The surface covered by this nanobody (VHH) consists of strands, the loops around them and a short stretch of helix, all on an NTF2 fold immunity protein domain-containing protein from Oscillibacter.

Target: MKDGELVEFVLAFAEEVNALQRRYAPLLASERVRGRSAAFLEAYRAEAGLIYARYLTKRERTYYAPISDPPTYAAMDEMTLSTVERVKNRAVVEILTSEGRLDYRFKLVCEGGAWRINSYQQRLHTEFYIRRWVYGDF

Starting nanobody: QVQLVESGGGLVQAGGSLRLSCAASGSISGADALGWYRQAPGKQRELVAAIIDGDTTQYADSVKGRFTLSRDNAKNTVYLQMNSLKPEDTAVYYCNVFQNNLYWGQGTQVTVSS

This is the structural model for those sequences.
Amino acid sequence: MKDGELVEFVLAFAEEVNALQRRYAPLLASERVRGRSAAFLEAYRAEAGLIYARYLTKRERTYYAPISDPPTYAAMDEMTLSTVERVKNRAVVEILTSEGRLDYRFKLVCEGGAWRINSYQQRLHTEFYIRRWVYGDF
Amino acid sequence: QVQLVESGGGLVQAGGSLRLSCAASGSISGADALGWYRQAPGKQRELVAAIIDGDTTQYADSVKGRFTLSRDNAKNTVYLQMNSLKPEDTAVYYCNVFQNNLYWGQGTQVTVSS
Repeated sequence: MKDGELVEFVLAFAEEVNALQRRYAPLLASERVRGRSAAFLEAYRAEAGLIYARYLTKRERTYYAPISDPPTYAAMDEMTLSTVERVKNRAVVEILTSEGRLDYRFKLVCEGGAWRINSYQQRLHTEFYIRRWVYGDF
Repeated sequence: QVQLVESGGGLVQAGGSLRLSCAASGSISGADALGWYRQAPGKQRELVAAIIDGDTTQYADSVKGRFTLSRDNAKNTVYLQMNSLKPEDTAVYYCNVFQNNLYWGQGTQVTVSS
């Protein structure tokens, strides 16, 4: 898999998560009022788990991203630069964005000939000070 | 999920003051960053003021000495005191919080007339 394909893989993952959250987030308040939030969140987690199975390594996870509005990876719409650092069966895809958005650093591993996302870090993009990277949740 | 609600915007004459508030629906004491951005028509969103790692406050050069960022942890609220307002401060002001995810408020309009 070429470096550009690793970037595309990360962007595809982010868009699937964002699209899922765009479908669920507007309905959450209504489902809570109707007393159906438990079943609603279970459905969300099941769909998130299917995305995770396609993109993430197999280490144990809770198989959901919290529903978010705006979506968890919405800042990727404002990507200004992407870089790939690859060493053997590991890669880091870094995505820089614009002021006031998030930057991302996705850590990938090649398992059995297939690249998978293992973890990611994020930080607030700002020109005013250096921010440390903070791990995000899957 | 954290919900953020801004208030305190409005129309004010140059030289006047406004105080913006940002009320959070849950605890923000663990935030990696929280503060205010603004966006004027046709311009990119810019940082106004932010509290970093709970301690350090940063200000845009254009607002230093005129704006003061503060927080009330008991009320989960962030404030922006804006003094000596200029027409150039006219913008929509957005509160944001980075705590696991990045959350934004809906924005509050500030209009400074000459």

Every structure here, and every gain, loss or tie, is a computed estimate rather than a measurement. Residues are numbered sequentially along each chain, not by an antibody scheme. Each variant is built on the best design so far, called the template. The first template is the starting nanobody, which has no reliable modelled position on the target.

The first variant carries N100Y in CDR3, where the asparagine has no assignable contacts. Its predicted classification is roughly affinity-neutral, and the template stays. The complex remains unresolved with tyrosine, so little can be inferred about this position.

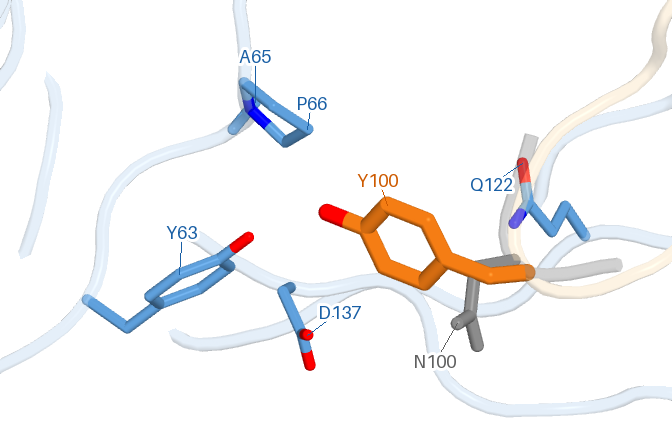
N100Y near target Y63, P66 and Q122, with the old side chain gray, the new one orange and target residues blue. Throughout, dashed lines are the polar contacts of just the one model drawn; a bond that most other predictions lack is treated as absent in the text.

D32Y replaces a CDR1 aspartate, also without assignable contacts. Once it is introduced, the predicted interaction strengthens, and this variant becomes the template. The nanobody now has a defined pose, with Y32 resting on target V134. An aromatic ring probably suits that nonpolar side chain better than a carboxylate, which is costly to remove from water.

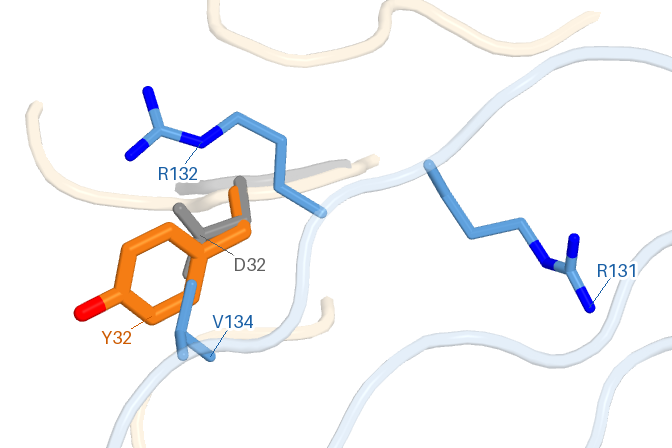
D32Y with target R131, R132 and V134.

A50R changes a CDR2 alanine that makes no consistent contact. Set against the template, this variant is predicted to be a far weaker binder and is dropped. The defined pose disappears. A long, charged side chain may be hard to accommodate near target L124, although no contacts are available to confirm this.

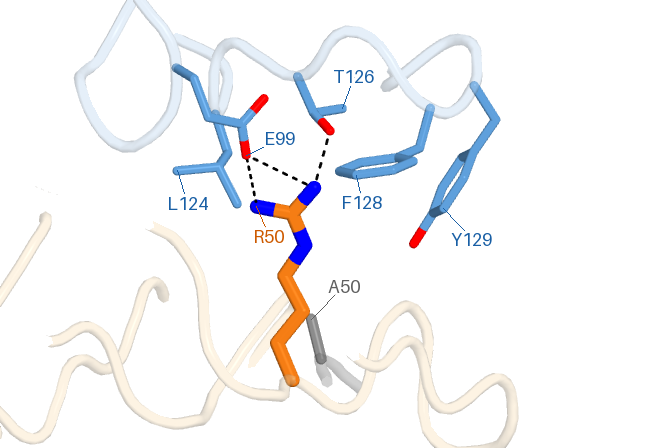
A50R with target E99, L124, T126, F128 and Y129.

F98I replaces the CDR3 phenylalanine lying against target L102, Q122, R123 and V134. Relative to the template, it greatly weakens the predicted association, and F98 stays. The variant cannot be placed reliably. Isoleucine is hydrophobic too, so the likely loss is the broad, flat ring that spans these target residues.

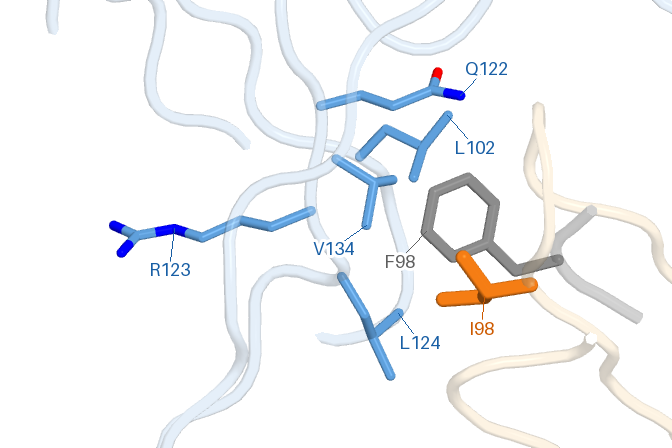
F98I with target L102, Q122, R123, L124 and V134.

N100L returns to binder N100, whose backbone now hydrogen-bonds to target Q122. The computed classification is affinity-reducing, so asparagine is retained. Leucine only grazes Q122, and the hydrogen bond is gone. Because that bond uses the backbone, the side chain may act indirectly, through the shape of the loop.

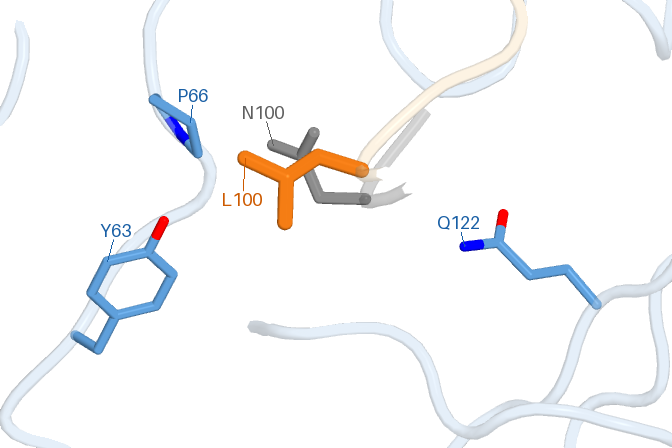
N100L with target Y63, P66 and Q122.

A50L revisits the CDR2 alanine, still without a steady partner. With this replacement the modelled interaction strengthens, and the template now carries Y32 and L50. Leucine packs against target L124. It plausibly fills nonpolar space that alanine cannot reach, without the charge and length of arginine.

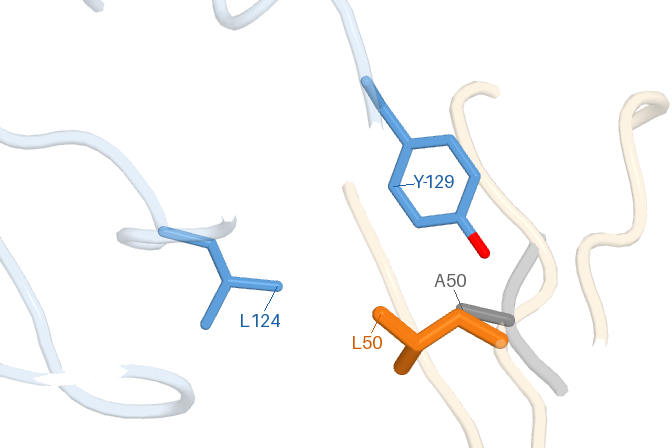
A50L with target L124 and Y129.

D53E lengthens a CDR2 aspartate that forms a salt bridge with target R132. The variant is expected to bind about as well as the template, which is unchanged. Glutamate makes the same salt bridge, suggesting that the flexible arginine can meet a carboxylate at either length.

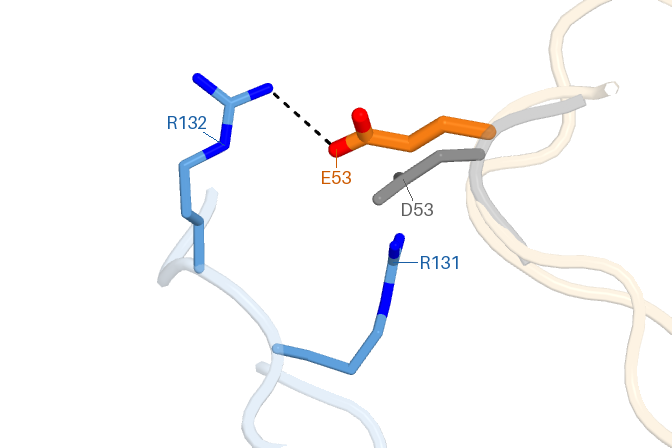
D53E with target R131 and R132.

Y103I replaces a CDR3 tyrosine that just brushes target S68. Compared with the template, the predicted association weakens, and the tyrosine stays. Isoleucine has no consistent target contact. So small a change in contacts hardly explains the result; the tyrosine may also support the nanobody's own loop.

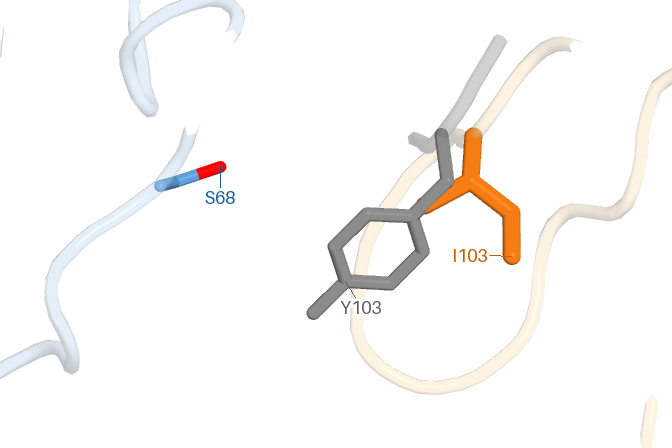
Y103I with target S68.

The next variant combines D53W and F98Q. Binder D53 pairs with target R132, while F98 lies on target L102, Q122, R123 and V134. The pair is classed as strongly affinity-reducing in the prediction and is discarded. No dependable pose remains. Removing the F98 ring could be enough, given the isoleucine result, but the acid at 53 is also gone and the two effects cannot be separated.

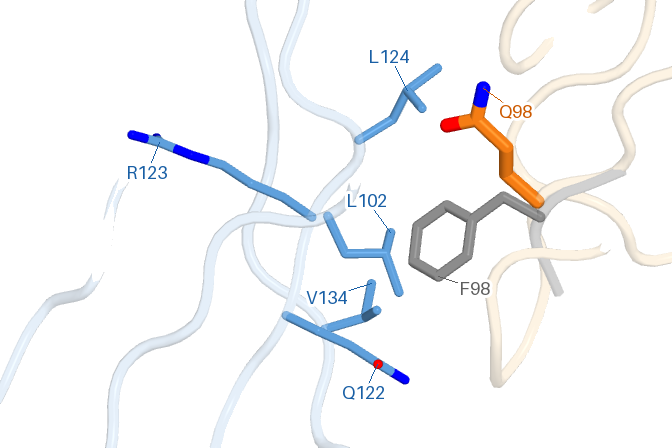
F98Q, with the variant laid onto the earlier design's pose, beside target L102, Q122, R123, L124 and V134.

L102A shortens the binder's CDR3 leucine, which sits against target R101, L102 and L124. With alanine in place, the predicted interaction is about unchanged, and the template keeps leucine. Alanine only skims target S68 and L102, and the nanobody shifts. Binder Y37 trades its contacts with target E99 for a hydrogen bond to the backbone of target G100. Binder R45 gains packing on target P70 and a backbone hydrogen bond to target R101, while binder Q1 loses its bond to the target D69 backbone. The new framework contacts may offset the lost packing, so the tie need not mean that leucine is idle.

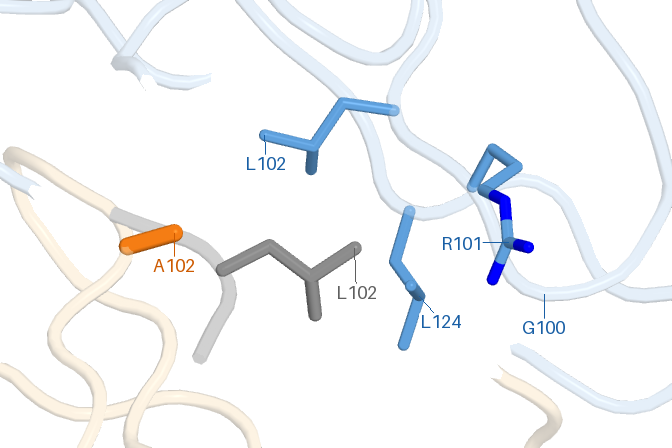
L102A with target G100, R101, L102 and L124.

L50E and I52D come together in CDR2, where L50 touches target L124 and I52 touches target Y129. This variant is modelled as a far weaker binder than the template and is set aside. E50 hydrogen-bonds to target Y129 and forms a salt bridge with target R131, but D52 has no steady partner. Binder Y37 also loses its hydrogen bond to target E99, and binder L47 leaves target F128. The new polar bonds apparently cannot repay the lost hydrophobic packing and the cost of desolvating two acids, though neither replacement is tested alone.

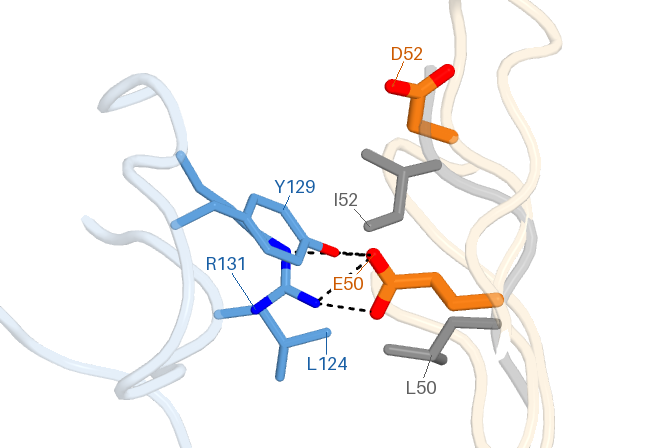
L50E and I52D with target L124, Y129 and R131.

L102Y changes the same binder leucine that rests on target R101, L102 and L124. Relative to the template, it sharply weakens the computed association and is not kept. The pose becomes uncertain. Since alanine is tolerated, a size limit is a reasonable inference: the interface can adjust to a smaller side chain here, but perhaps not to a large, polar-tipped ring.

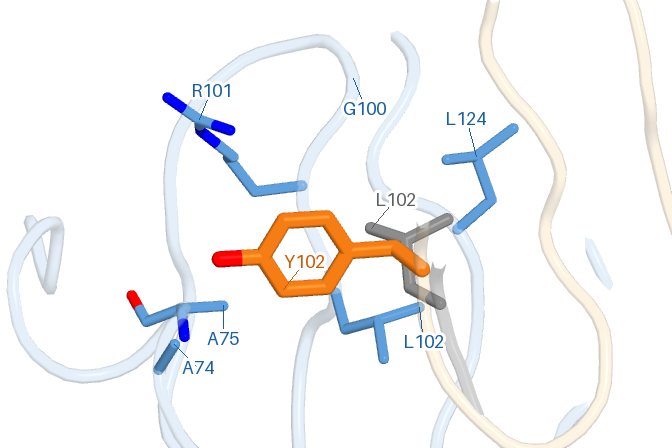
L102Y with target A74, A75, G100, R101, L102 and L124.

N101G replaces a CDR3 asparagine that hydrogen-bonds to target S68. The predicted classification is affinity-reducing, and N101 remains. Glycine makes no lasting contact. The missing bond is one likely cost, and glycine may also make the loop more flexible and harder to order on binding.

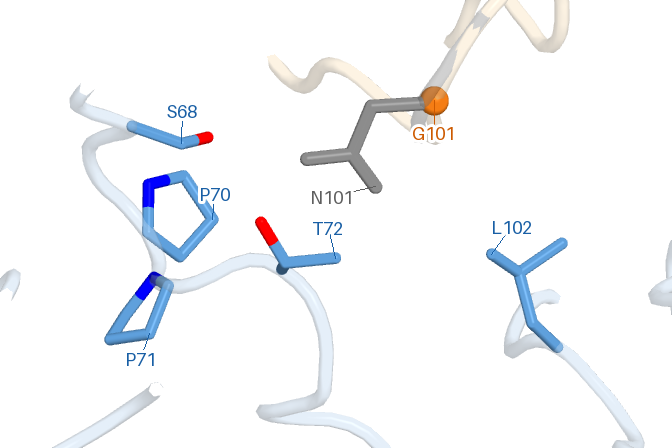
N101G with target S68, P70, P71, T72 and L102.

Q58K and Q99L are made together. Binder Q58, in CDR2, lies against target Y129, while Q99, in CDR3, has no steady target contact. Once both are introduced, the predicted interaction strengthens greatly, and this variant becomes the template. K58 still packs on Y129, and L99 still has no consistent partner. Elsewhere, binder N96 gains a hydrogen bond to the backbone of target G100, as binder W104 loses its packing on that glycine. These modest changes do not explain so large a gain. Lysine can interact well with an aromatic ring, and leucine might help organize CDR3, but neither can be credited individually.

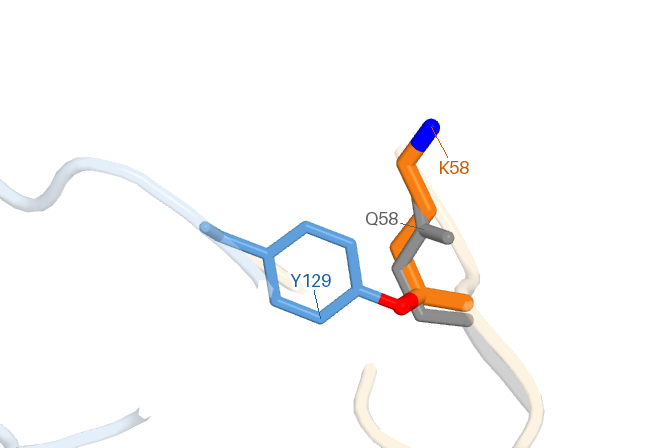
Q58K with target Y129.

Y59D replaces a CDR2 tyrosine with no steady target contact. Set against the template, the variant is a weaker predicted binder and is dropped. D59 finds no steady partner either, but neighboring K58 moves from target Y129 to F128. Binder Q1 loses its packing on target S68, and the bond from binder N96 to target G100 disappears. The effect seems indirect, with Y59 perhaps helping to hold its neighbors in position.

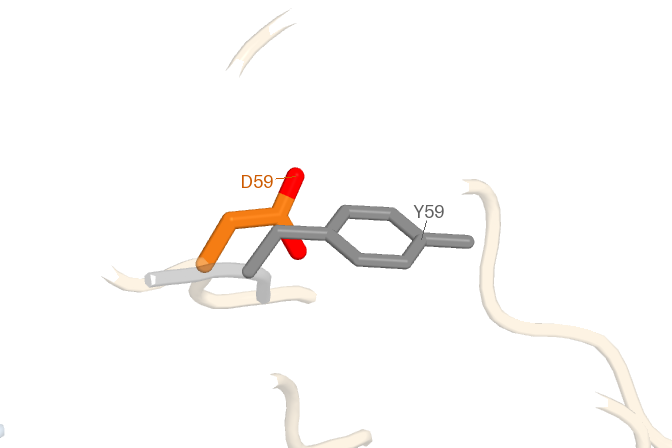
Y59D, with no target residue close enough to be drawn.

The best design overall carries D32Y, A50L, Q58K and Q99L. It has a confidently modelled interface and is predicted to bind far better than the starting nanobody.

Final nanobody: QVQLVESGGGLVQAGGSLRLSCAASGSISGAYALGWYRQAPGKQRELVALIIDGDTTKYADSVKGRFTLSRDNAKNTVYLQMNSLKPEDTAVYYCNVFLNNLYWGQGTQVTVSS

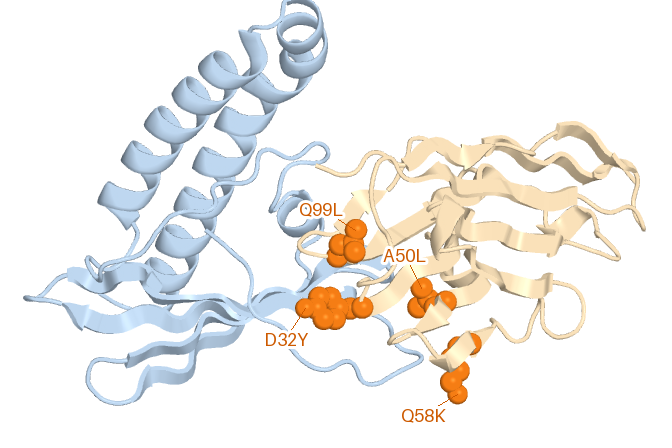
The whole final complex, with the target pale blue, the binder pale orange and side chains that differ from the start as orange spheres.

For this target, the predictions favor well-fitted hydrophobic side chains over the patch formed by its L102, L124, Y129 and V134. On the binder, that means phenylalanine at 98, tyrosine at 32 against V134, and leucine at 50 against L124. They favor leaving I52 on target Y129 and keeping K58 and L99 as a pair. At binder position 102, leucine fits and alanine is tolerated with a shift in pose.

Around this patch, the models favor retaining polar partners. Either acid serves at binder position 53, and the final D53 pairs with target R131 rather than R132. Asparagine is preferred to leucine at 100 and to glycine at 101, although the N101 bond to target S68 is absent from the final model. The framework takes part too: binder Y37 hydrogen-bonds to target E99, R45 pairs with target E78, L47 covers target F128, and W104 rests on target P70 and R101.

The predictions disfavor arginine at binder position 50, acids at 50 and 52 together, loss of the ring at 98, and tyrosine at 102. They also favor keeping binder Y59 and Y103, both costly to replace despite little or no direct contact with the target.